# Sequence variants of a minibinder against DNA polymerase III alpha subunit

The target is the DNA polymerase III alpha subunit of *Streptomyces clavuligerus*.

Target sequence: MPTGPAPGPAGRQVLHVHFHFRPPVPEDDGSGAYGRLLDLLREVTPRVQALPPADADCEVTGGPRAFDGDPGALARLIRTRALTFHGVVTSIGCAENRTLAAMAADAAGPGRTVLIPRHPEAVAGFLRPRPVTALPGVGPATARLLVHHGLRTVGAVADTPLPTLRRLLGAAEGQRLSERAHGVDHRPVSPGEPPAFRTAGHAFARDELDPGRRRRAVAALAERIGGRLRSDGRIAGRLTLTVRYADGSTTARDRALPEPSHSGPVLVSAACSLYESLGLQRARVRGLSLRAGELLPEAYAATQLGFDFPDGDGDGGGDGGEDGGGDEEGGGATVDGPADATGGGP

Starting binder sequence: GELDELISLTKRMIAEAEKILPPDTVENFRIFLREFASMKVDTMFEKLDAVAVLESIVKAVMYHGRGNKEFRRKAQKIYREVLRVIKRLLS

Folding the sequences together gives this model.
Amino acid sequence: MPTGPAPGPAGRQVLHVHFHFRPPVPEDDGSGAYGRLLDLLREVTPRVQALPPADADCEVTGGPRAFDGDPGALARLIRTRALTFHGVVTSIGCAENRTLAAMAADAAGPGRTVLIPRHPEAVAGFLRPRPVTALPGVGPATARLLVHHGLRTVGAVADTPLPTLRRLLGAAEGQRLSERAHGVDHRPVSPGEPPAFRTAGHAFARDELDPGRRRRAVAALAERIGGRLRSDGRIAGRLTLTVRYADGSTTARDRALPEPSHSGPVLVSAACSLYESLGLQRARVRGLSLRAGELLPEAYAATQLGFDFPDGDGDGGGDGGEDGGGDEEGGGATVDGPADATGGGP
Amino acid sequence: GELDELISLTKRMIAEAEKILPPDTVENFRIFLREFASMKVDTMFEKLDAVAVLESIVKAVMYHGRGNKEFRRKAQKIYREVLRVIKRLLS
Repeated sequence: MPTGPAPGPAGRQVLHVHFHFRPPVPEDDGSGAYGRLLDLLREVTPRVQALPPADADCEVTGGPRAFDGDPGALARLIRTRALTFHGVVTSIGCAENRTLAAMAADAAGPGRTVLIPRHPEAVAGFLRPRPVTALPGVGPATARLLVHHGLRTVGAVADTPLPTLRRLLGAAEGQRLSERAHGVDHRPVSPGEPPAFRTAGHAFARDELDPGRRRRAVAALAERIGGRLRSDGRIAGRLTLTVRYADGSTTARDRALPEPSHSGPVLVSAACSLYESLGLQRARVRGLSLRAGELLPEAYAATQLGFDFPDGDGDGGGDGGEDGGGDEEGGGATVDGPADATGGGP
Repeated sequence: GELDELISLTKRMIAEAEKILPPDTVENFRIFLREFASMKVDTMFEKLDAVAVLESIVKAVMYHGRGNKEFRRKAQKIYREVLRVIKRLLS
């Protein structure tokens, strides 16, 4: 779903972000540390392409006006947030296309940003002295072949006539190498969709008639989902409960949460309220499924953690300072704290 | 001026968080506060950049300390002062 302006031929800007994870490298399933860092990038721009296990490309052409389209300032912000919120050092390259941005990020090293100005002389000055191994797609065999023919630098490759490169490497590979050596790359950043929801289910060994056992199962599903959300650093804005009956039919009820949350007690209360709203009396329940949707990154919604103090709002929204759950990141499962108790100044 | 005041407020918030947070987490805040202190801030765009970096540090400190009620109280007061100074800087 594109939400940023389409890149123009004259103004394209790409960030390549490398996350320096400590081993072991995070799993590439859209949750955990890598997924949270992708969400961080998505706060900056919707046009994020994941490059697992530890990289991403961001299209930032025509970025937020607060930065006047300055990719260096944007890169500094990303590096700041990655380290301060997530403890992850980054390398960022900024350039007019994905190839140049990736090469710039590699040249930057940990905790640094390299910008290649959108200017042919700056691009050539960056590219030409580099060894051929710096070009993406040049592996050890290709590098040995190029070096054997005296092509040790990107500049040497760029100066080589295209027919010669095509004879050495084959038509397609020769063409691609020539383009990359001249800093040409037309590939778009192709965003992926973030995970839309988390689901937990329970199937009863026998069709369940006891309302108490069904209610306890609903609460257990809510606790499992809460644990996953807290582990992932996400909060949910909506719950959906689906009941499957002995005859295979289903009913579903959903509600928006008053405040997005990953609090166990909040999710349990909401899920059980959904269950009770069905008014089941003598139903034979075969299974239950709970889905948390409208997921948001926890880290960037500070107002939902009790730190929203606009002037004149001394007794604002509720206080989410619950001291529950052992799996909560940085402390209790919190919705906004008691507004009057924290009625923060002036 | 205002940037020095923001740096001082951020240091105060980090000091409160240090009482309750792991040393490695606190060091991450300090690394970027040092980078912030070295930023050239002469133009309006440079001021906006500095504010974005500083506000991110402040929000990160508040996020990590959010589970501690006493810290939340103190952090709320400091954050309101941060917002007031930012308004003056950008006005």

All structures and outcomes below are inferred from computational predictions and have not been measured.

## Trial 1: glutamine in place of Asp49

With glutamine in place of Asp49, on binder helix 3, the variant far outperforms the starting design in silico. The aspartate rests against target Ala73. Glutamine keeps that contact, reaches target Phe67, and hydrogen-bonds to target Asp70 and the backbone of Ala66. As the binder repositions, its Ala52 meets target Leu77, while its Ile31 and Phe45 lose contact with target Leu83 and Asp68, respectively.

The gain probably reflects a longer, neutral side chain that can donate hydrogen bonds, together with the removal of a negative charge near target Asp70. The mutation is carried forward.

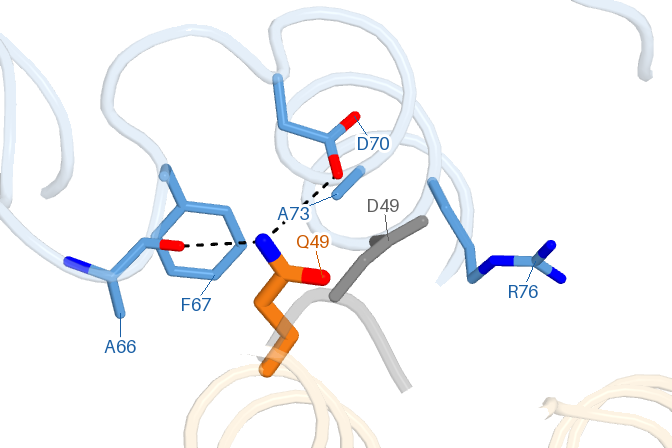
Glutamine (orange) in place of binder Asp49 (gray), with target Ala66, Phe67, Asp70, Ala73 and Arg76 in blue. Only one of the repeated predictions is pictured each time, with dashes for its possible hydrogen bonds; the text follows the consensus of the predictions, so the two can differ.

## Trial 2: proline in place of Lys69

Proline in place of Lys69, on binder helix 4, performs about as well in silico as the best design so far. Neither residue makes a lasting contact with the target. Proline can disrupt a helix but appears tolerated here, although the pose changes. Lys69 is retained.

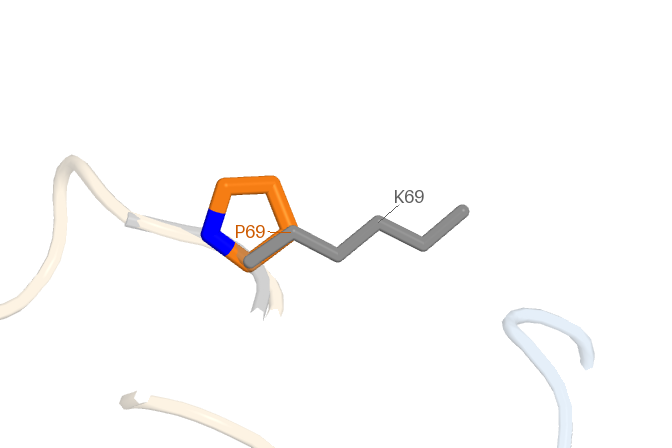
Proline in place of binder Lys69, with the earlier binder superimposed on the new pose and no target residue near enough to draw.

## Trial 3: tyrosine in place of Gln49

Tyrosine in place of binder Gln49 underperforms the best design so far by a wide margin in silico. The variant cannot be placed reliably on the target, so its contacts are unknown. A rigid aromatic ring may be too bulky beside target Phe67 and Ala73, and is unlikely to reproduce the amide's hydrogen bonds to target Ala66 and Asp70. Gln49 stays.

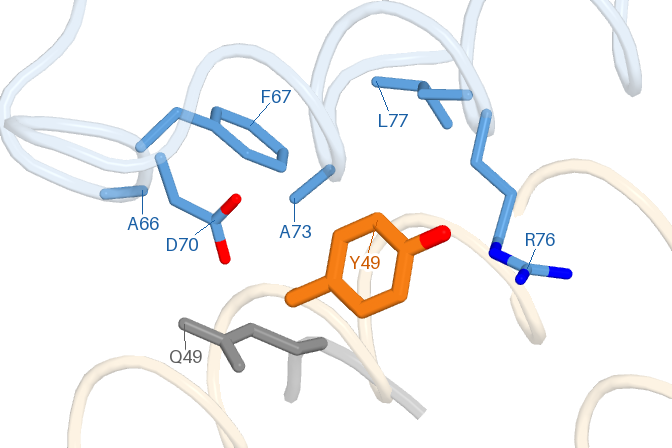
Tyrosine in place of binder Gln49, with target Ala66, Phe67, Asp70, Ala73, Arg76 and Leu77.

## Trial 4: lysine in place of Phe45

Lysine in place of Phe45, on binder helix 3, outperforms the best design so far in silico. The phenylalanine only grazes target Arg65 and Ala66. In an adjusted pose, lysine lies against Ala66 and hydrogen-bonds to the backbone of target Asp68. A flexible chain with a polar tip plausibly suits this junction of target helix and loop better than a poorly buried ring does. Lys45 joins Gln49 in the design.

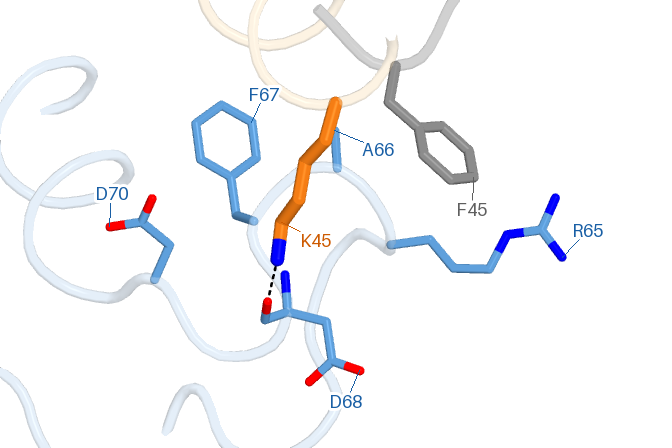
Lysine in place of binder Phe45, beside target Arg65, Ala66, Phe67, Asp68 and Asp70.

## Trial 5: histidine in place of Tyr63

Histidine in place of Tyr63, on binder helix 3, is on a par with the best design so far in silico. The binder moves, but either ring sits against target Phe85, which suggests that the smaller, more polar one is sufficient. The mutation is not kept.

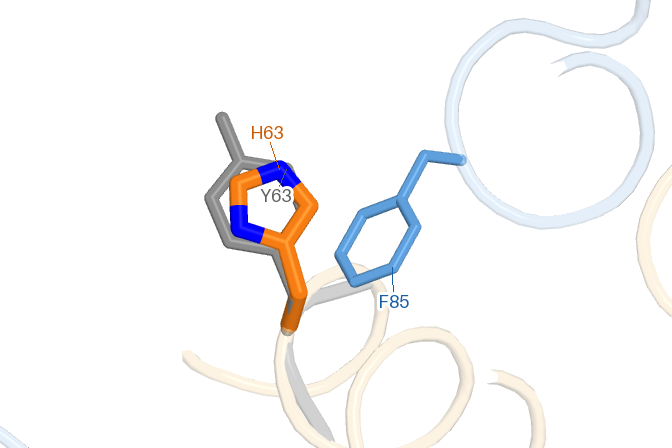
Histidine in place of binder Tyr63 beside target Phe85, with the earlier binder overlaid on the new pose.

## Trial 6: aspartate in place of Lys45

Reversing the charge with aspartate in place of binder Lys45 makes little difference in silico. The pose alters and the hydrogen bond to the backbone of target Asp68 disappears, while contact with target Ala66 persists. Neither that bond nor the positive charge therefore seems essential. The advantage over phenylalanine may lie in having a polar residue that fits against Ala66. The best design so far keeps Lys45.

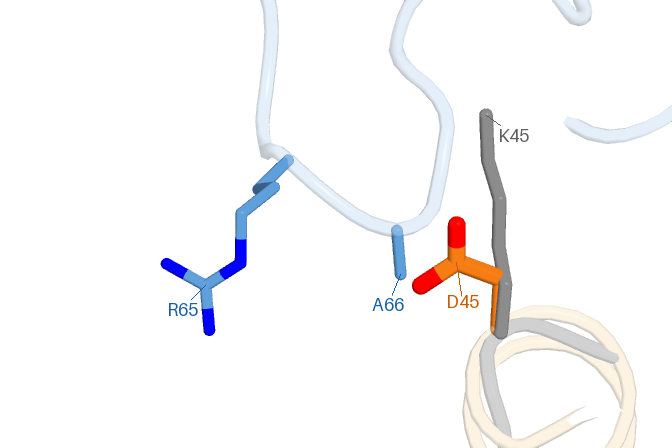
Aspartate in place of binder Lys45 near target Arg65 and Ala66, with the earlier binder superimposed on the new pose.

## Trial 7: phenylalanine in place of Asn28

A variant with phenylalanine in place of Asn28, on binder helix 2, greatly underperforms the best design so far in silico. Asparagine lies against target Leu83, whereas the variant has no dependable predicted placement. Although a hydrophobic ring might seem a natural partner for leucine, there may be too little room for it here. Asn28 is retained.

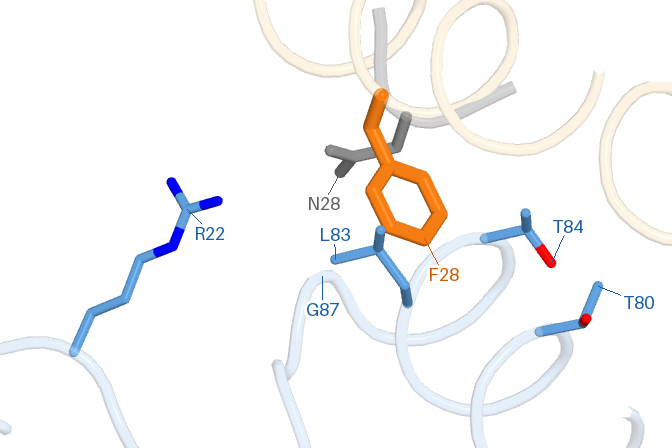
Phenylalanine in place of binder Asn28, overlaid on the earlier pose, with target Arg22, Thr80, Leu83, Thr84 and Gly87.

## Trial 8: glutamine in place of Arg72

Glutamine in place of Arg72, on binder helix 4, roughly matches the best design so far in silico. The arginine touches target Phe307 in the starting design, but by this stage it has no persistent partner, and glutamine finds none in its altered pose. The charge appears dispensable, and the mutation is set aside.

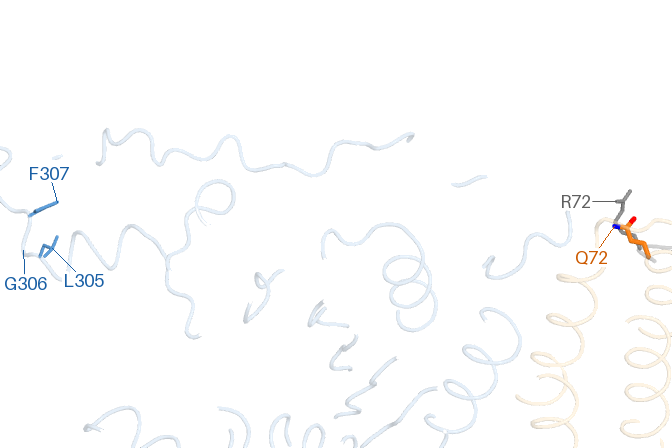
Glutamine in place of binder Arg72, with target Leu305, Gly306 and Phe307.

## Trial 9: glutamine in place of Glu35

With glutamine in place of Glu35, on helix 2, the binder underperforms the best design so far in silico. Glutamate lies along target Arg76 and forms salt bridges with both Arg76 and Arg79. After the mutation the binder shifts, and glutamine merely brushes Arg79. Because the side chains are nearly equal in size, the loss most likely comes from removing the negative charge that complements these arginines. Glu35 stays.

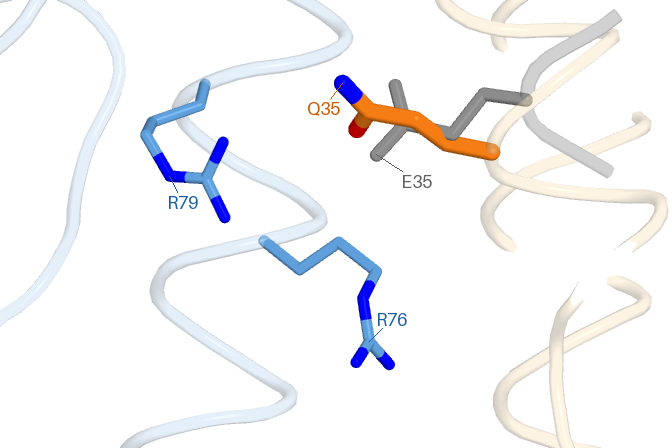
Glutamine in place of binder Glu35, with target Arg76 and Arg79.

## Trial 10: leucine in place of Gln76

In silico performance is essentially unchanged by leucine in place of Gln76, on binder helix 4. The pose differs, but neither side chain consistently reaches the target, so the added hydrophobic surface presumably has nothing to engage. The best design so far keeps its glutamine.

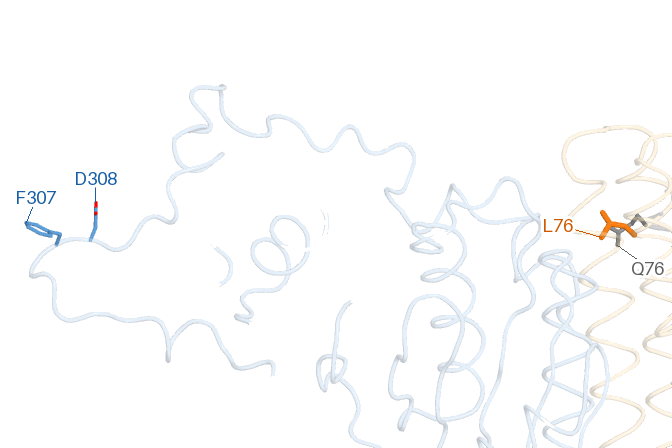
Leucine in place of binder Gln76, with target Phe307 and Asp308.

## Trial 11: isoleucine in place of Val53

Isoleucine in place of Val53, on binder helix 3, comes out about level with the best design so far in silico. Valine contacts target Arg76, and the larger isoleucine also reaches target Leu77. In the accompanying movement, binder Ala52 loses Leu77, while binder Tyr63 gains a hydrogen bond to target Glu298 and a contact with Ala299. The added contacts bring no net benefit, perhaps in part because Leu77 simply changes partners. Val53 is retained.

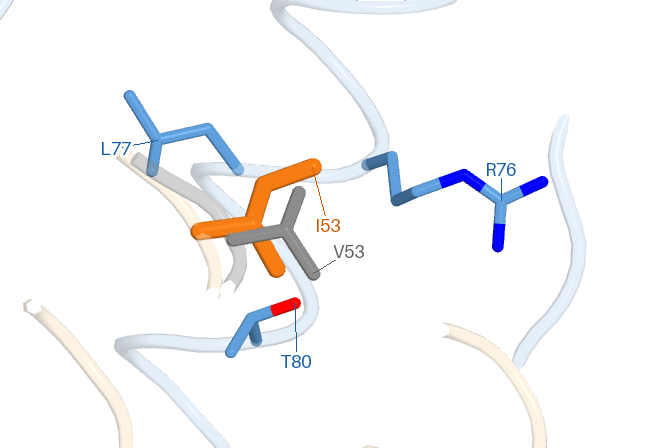
Isoleucine in place of binder Val53, beside target Arg76, Leu77 and Thr80.

## Trial 12: methionine in place of Tyr63

Methionine in place of binder Tyr63 neither outperforms nor underperforms the best design so far in silico. Its flexible, nonpolar chain takes over the contact with target Phe85, so an aromatic ring seems unnecessary. A change in pose also brings binder Ile57 against target Thr80, without evident advantage. The mutation is not carried forward.

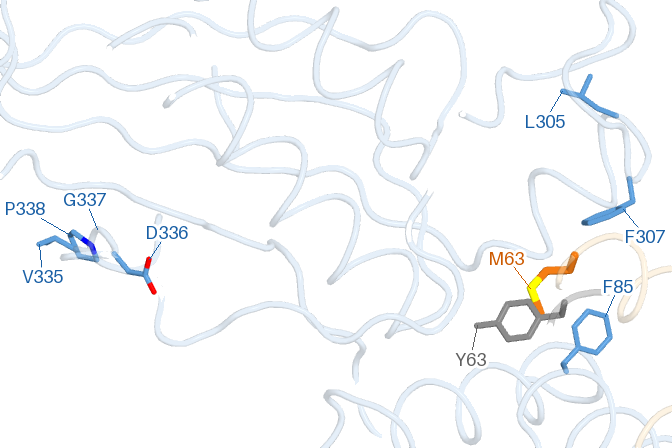
Methionine in place of binder Tyr63, with target residues including Phe85, Leu305 and Phe307.

## Trial 13: lysine in place of Phe32

Lysine in place of Phe32, on binder helix 2, severely underperforms the best design so far in silico. The phenylalanine spans target Arg79, Thr80, Leu83 and Thr84, while the lysine variant yields no trustworthy arrangement of the complex. A likely cause is the positive charge, which would be partly buried beside target Leu83 and repelled by Arg79. The mutation is dropped.

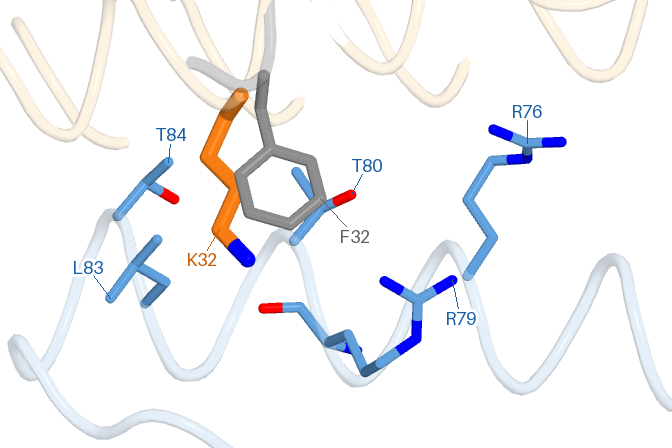
Lysine in place of binder Phe32, superimposed on the earlier pose, with target Arg76, Arg79, Thr80, Leu83 and Thr84.

## Trial 14: aspartate in place of Gly67

With aspartate in place of Gly67, in the loop between binder helices 3 and 4, the variant is comparable in silico to the best design so far. Despite a change in pose, neither residue holds a contact with the target. The loop seems to accept a charged side chain without benefiting from it, and Gly67 stays.

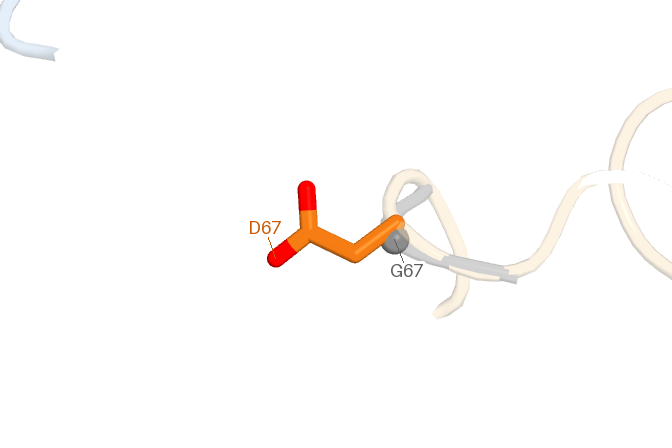
Aspartate in place of binder Gly67, with the earlier binder overlaid on the new pose and no target residue close enough to show.

## Trial 15: threonine in place of Tyr63

Threonine in place of binder Tyr63 brings no appreciable change in silico relative to the best design so far. The binder resettles, and even this short, branched side chain maintains contact with target Phe85. Taken with histidine and methionine, it points to a position with loose requirements for size and polarity. Tyr63 is retained.

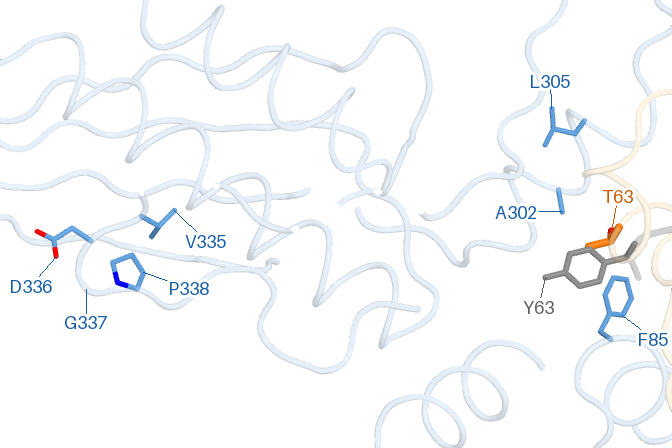
Threonine in place of binder Tyr63, with target residues including Phe85, Ala302 and Leu305.

## Trial 16: alanine in place of Phe32

Alanine in place of binder Phe32 outperforms the best design so far in silico. Where the ring covers target Arg79, Thr80, Leu83 and Thr84, the methyl group only skims the last three. The overall pose holds, but contacts on binder helix 3 change: Val53 gains target Leu77 and Thr80, binder Ile57 also meets Thr80, and binder Ala52 loses Leu77.

Removing the ring may let helix 3 sit more snugly against the target helix. Unlike lysine, alanine makes this room without bringing a charge into the interface. The mutation is kept.

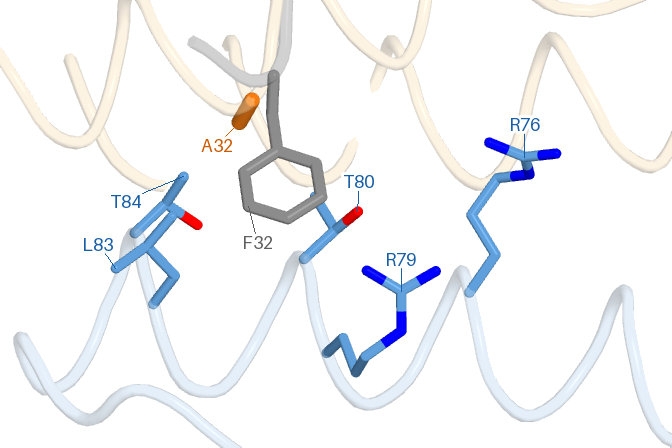
Alanine in place of binder Phe32, with target Arg76, Arg79, Thr80, Leu83 and Thr84.

## The design with Ala32, Lys45 and Gln49

The best design overall combines alanine in place of Phe32, lysine in place of Phe45 and glutamine in place of Asp49. It far outperforms the starting design in silico, and its interface is predicted with confidence.

Final binder sequence: GELDELISLTKRMIAEAEKILPPDTVENFRIALREFASMKVDTMKEKLQAVAVLESIVKAVMYHGRGNKEFRRKAQKIYREVLRVIKRLLS

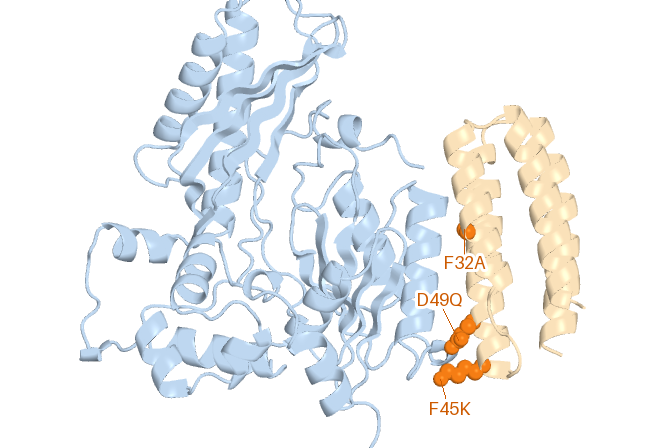
The whole final complex, with the target pale blue, the binder pale orange and the side chains of binder Ala32, Lys45 and Gln49 as orange spheres.

## What the predictions favor

The predictions favor a binder whose helices 2 and 3 cover the target from Ala66 to Phe85. On helix 3, position 49 does best with glutamine, a neutral donor that reaches target Asp70 and the Ala66 backbone. Binder position 45 prefers a polar residue, of either charge, to phenylalanine. On helix 2, position 35 calls for a negative charge facing target Arg76 and Arg79, position 32 for a small nonpolar side chain, and position 28 apparently for a compact one beside target Leu83.

Nonpolar binder residues Val53 and Ile57 cover the patch formed by target Leu77 and Thr80. Binder Ser56 hydrogen-bonds to target Arg81, and binder His64 to the backbone of target Thr84 and Phe85, although no trial tests these bonds. Binder position 63 is permissive, and the mutations at 67, 69, 72 and 76 have little predicted effect.

The binder residues to avoid, by these predictions, are aspartate or tyrosine at 49, phenylalanine at 28, lysine at 32 and a neutral amide at 35.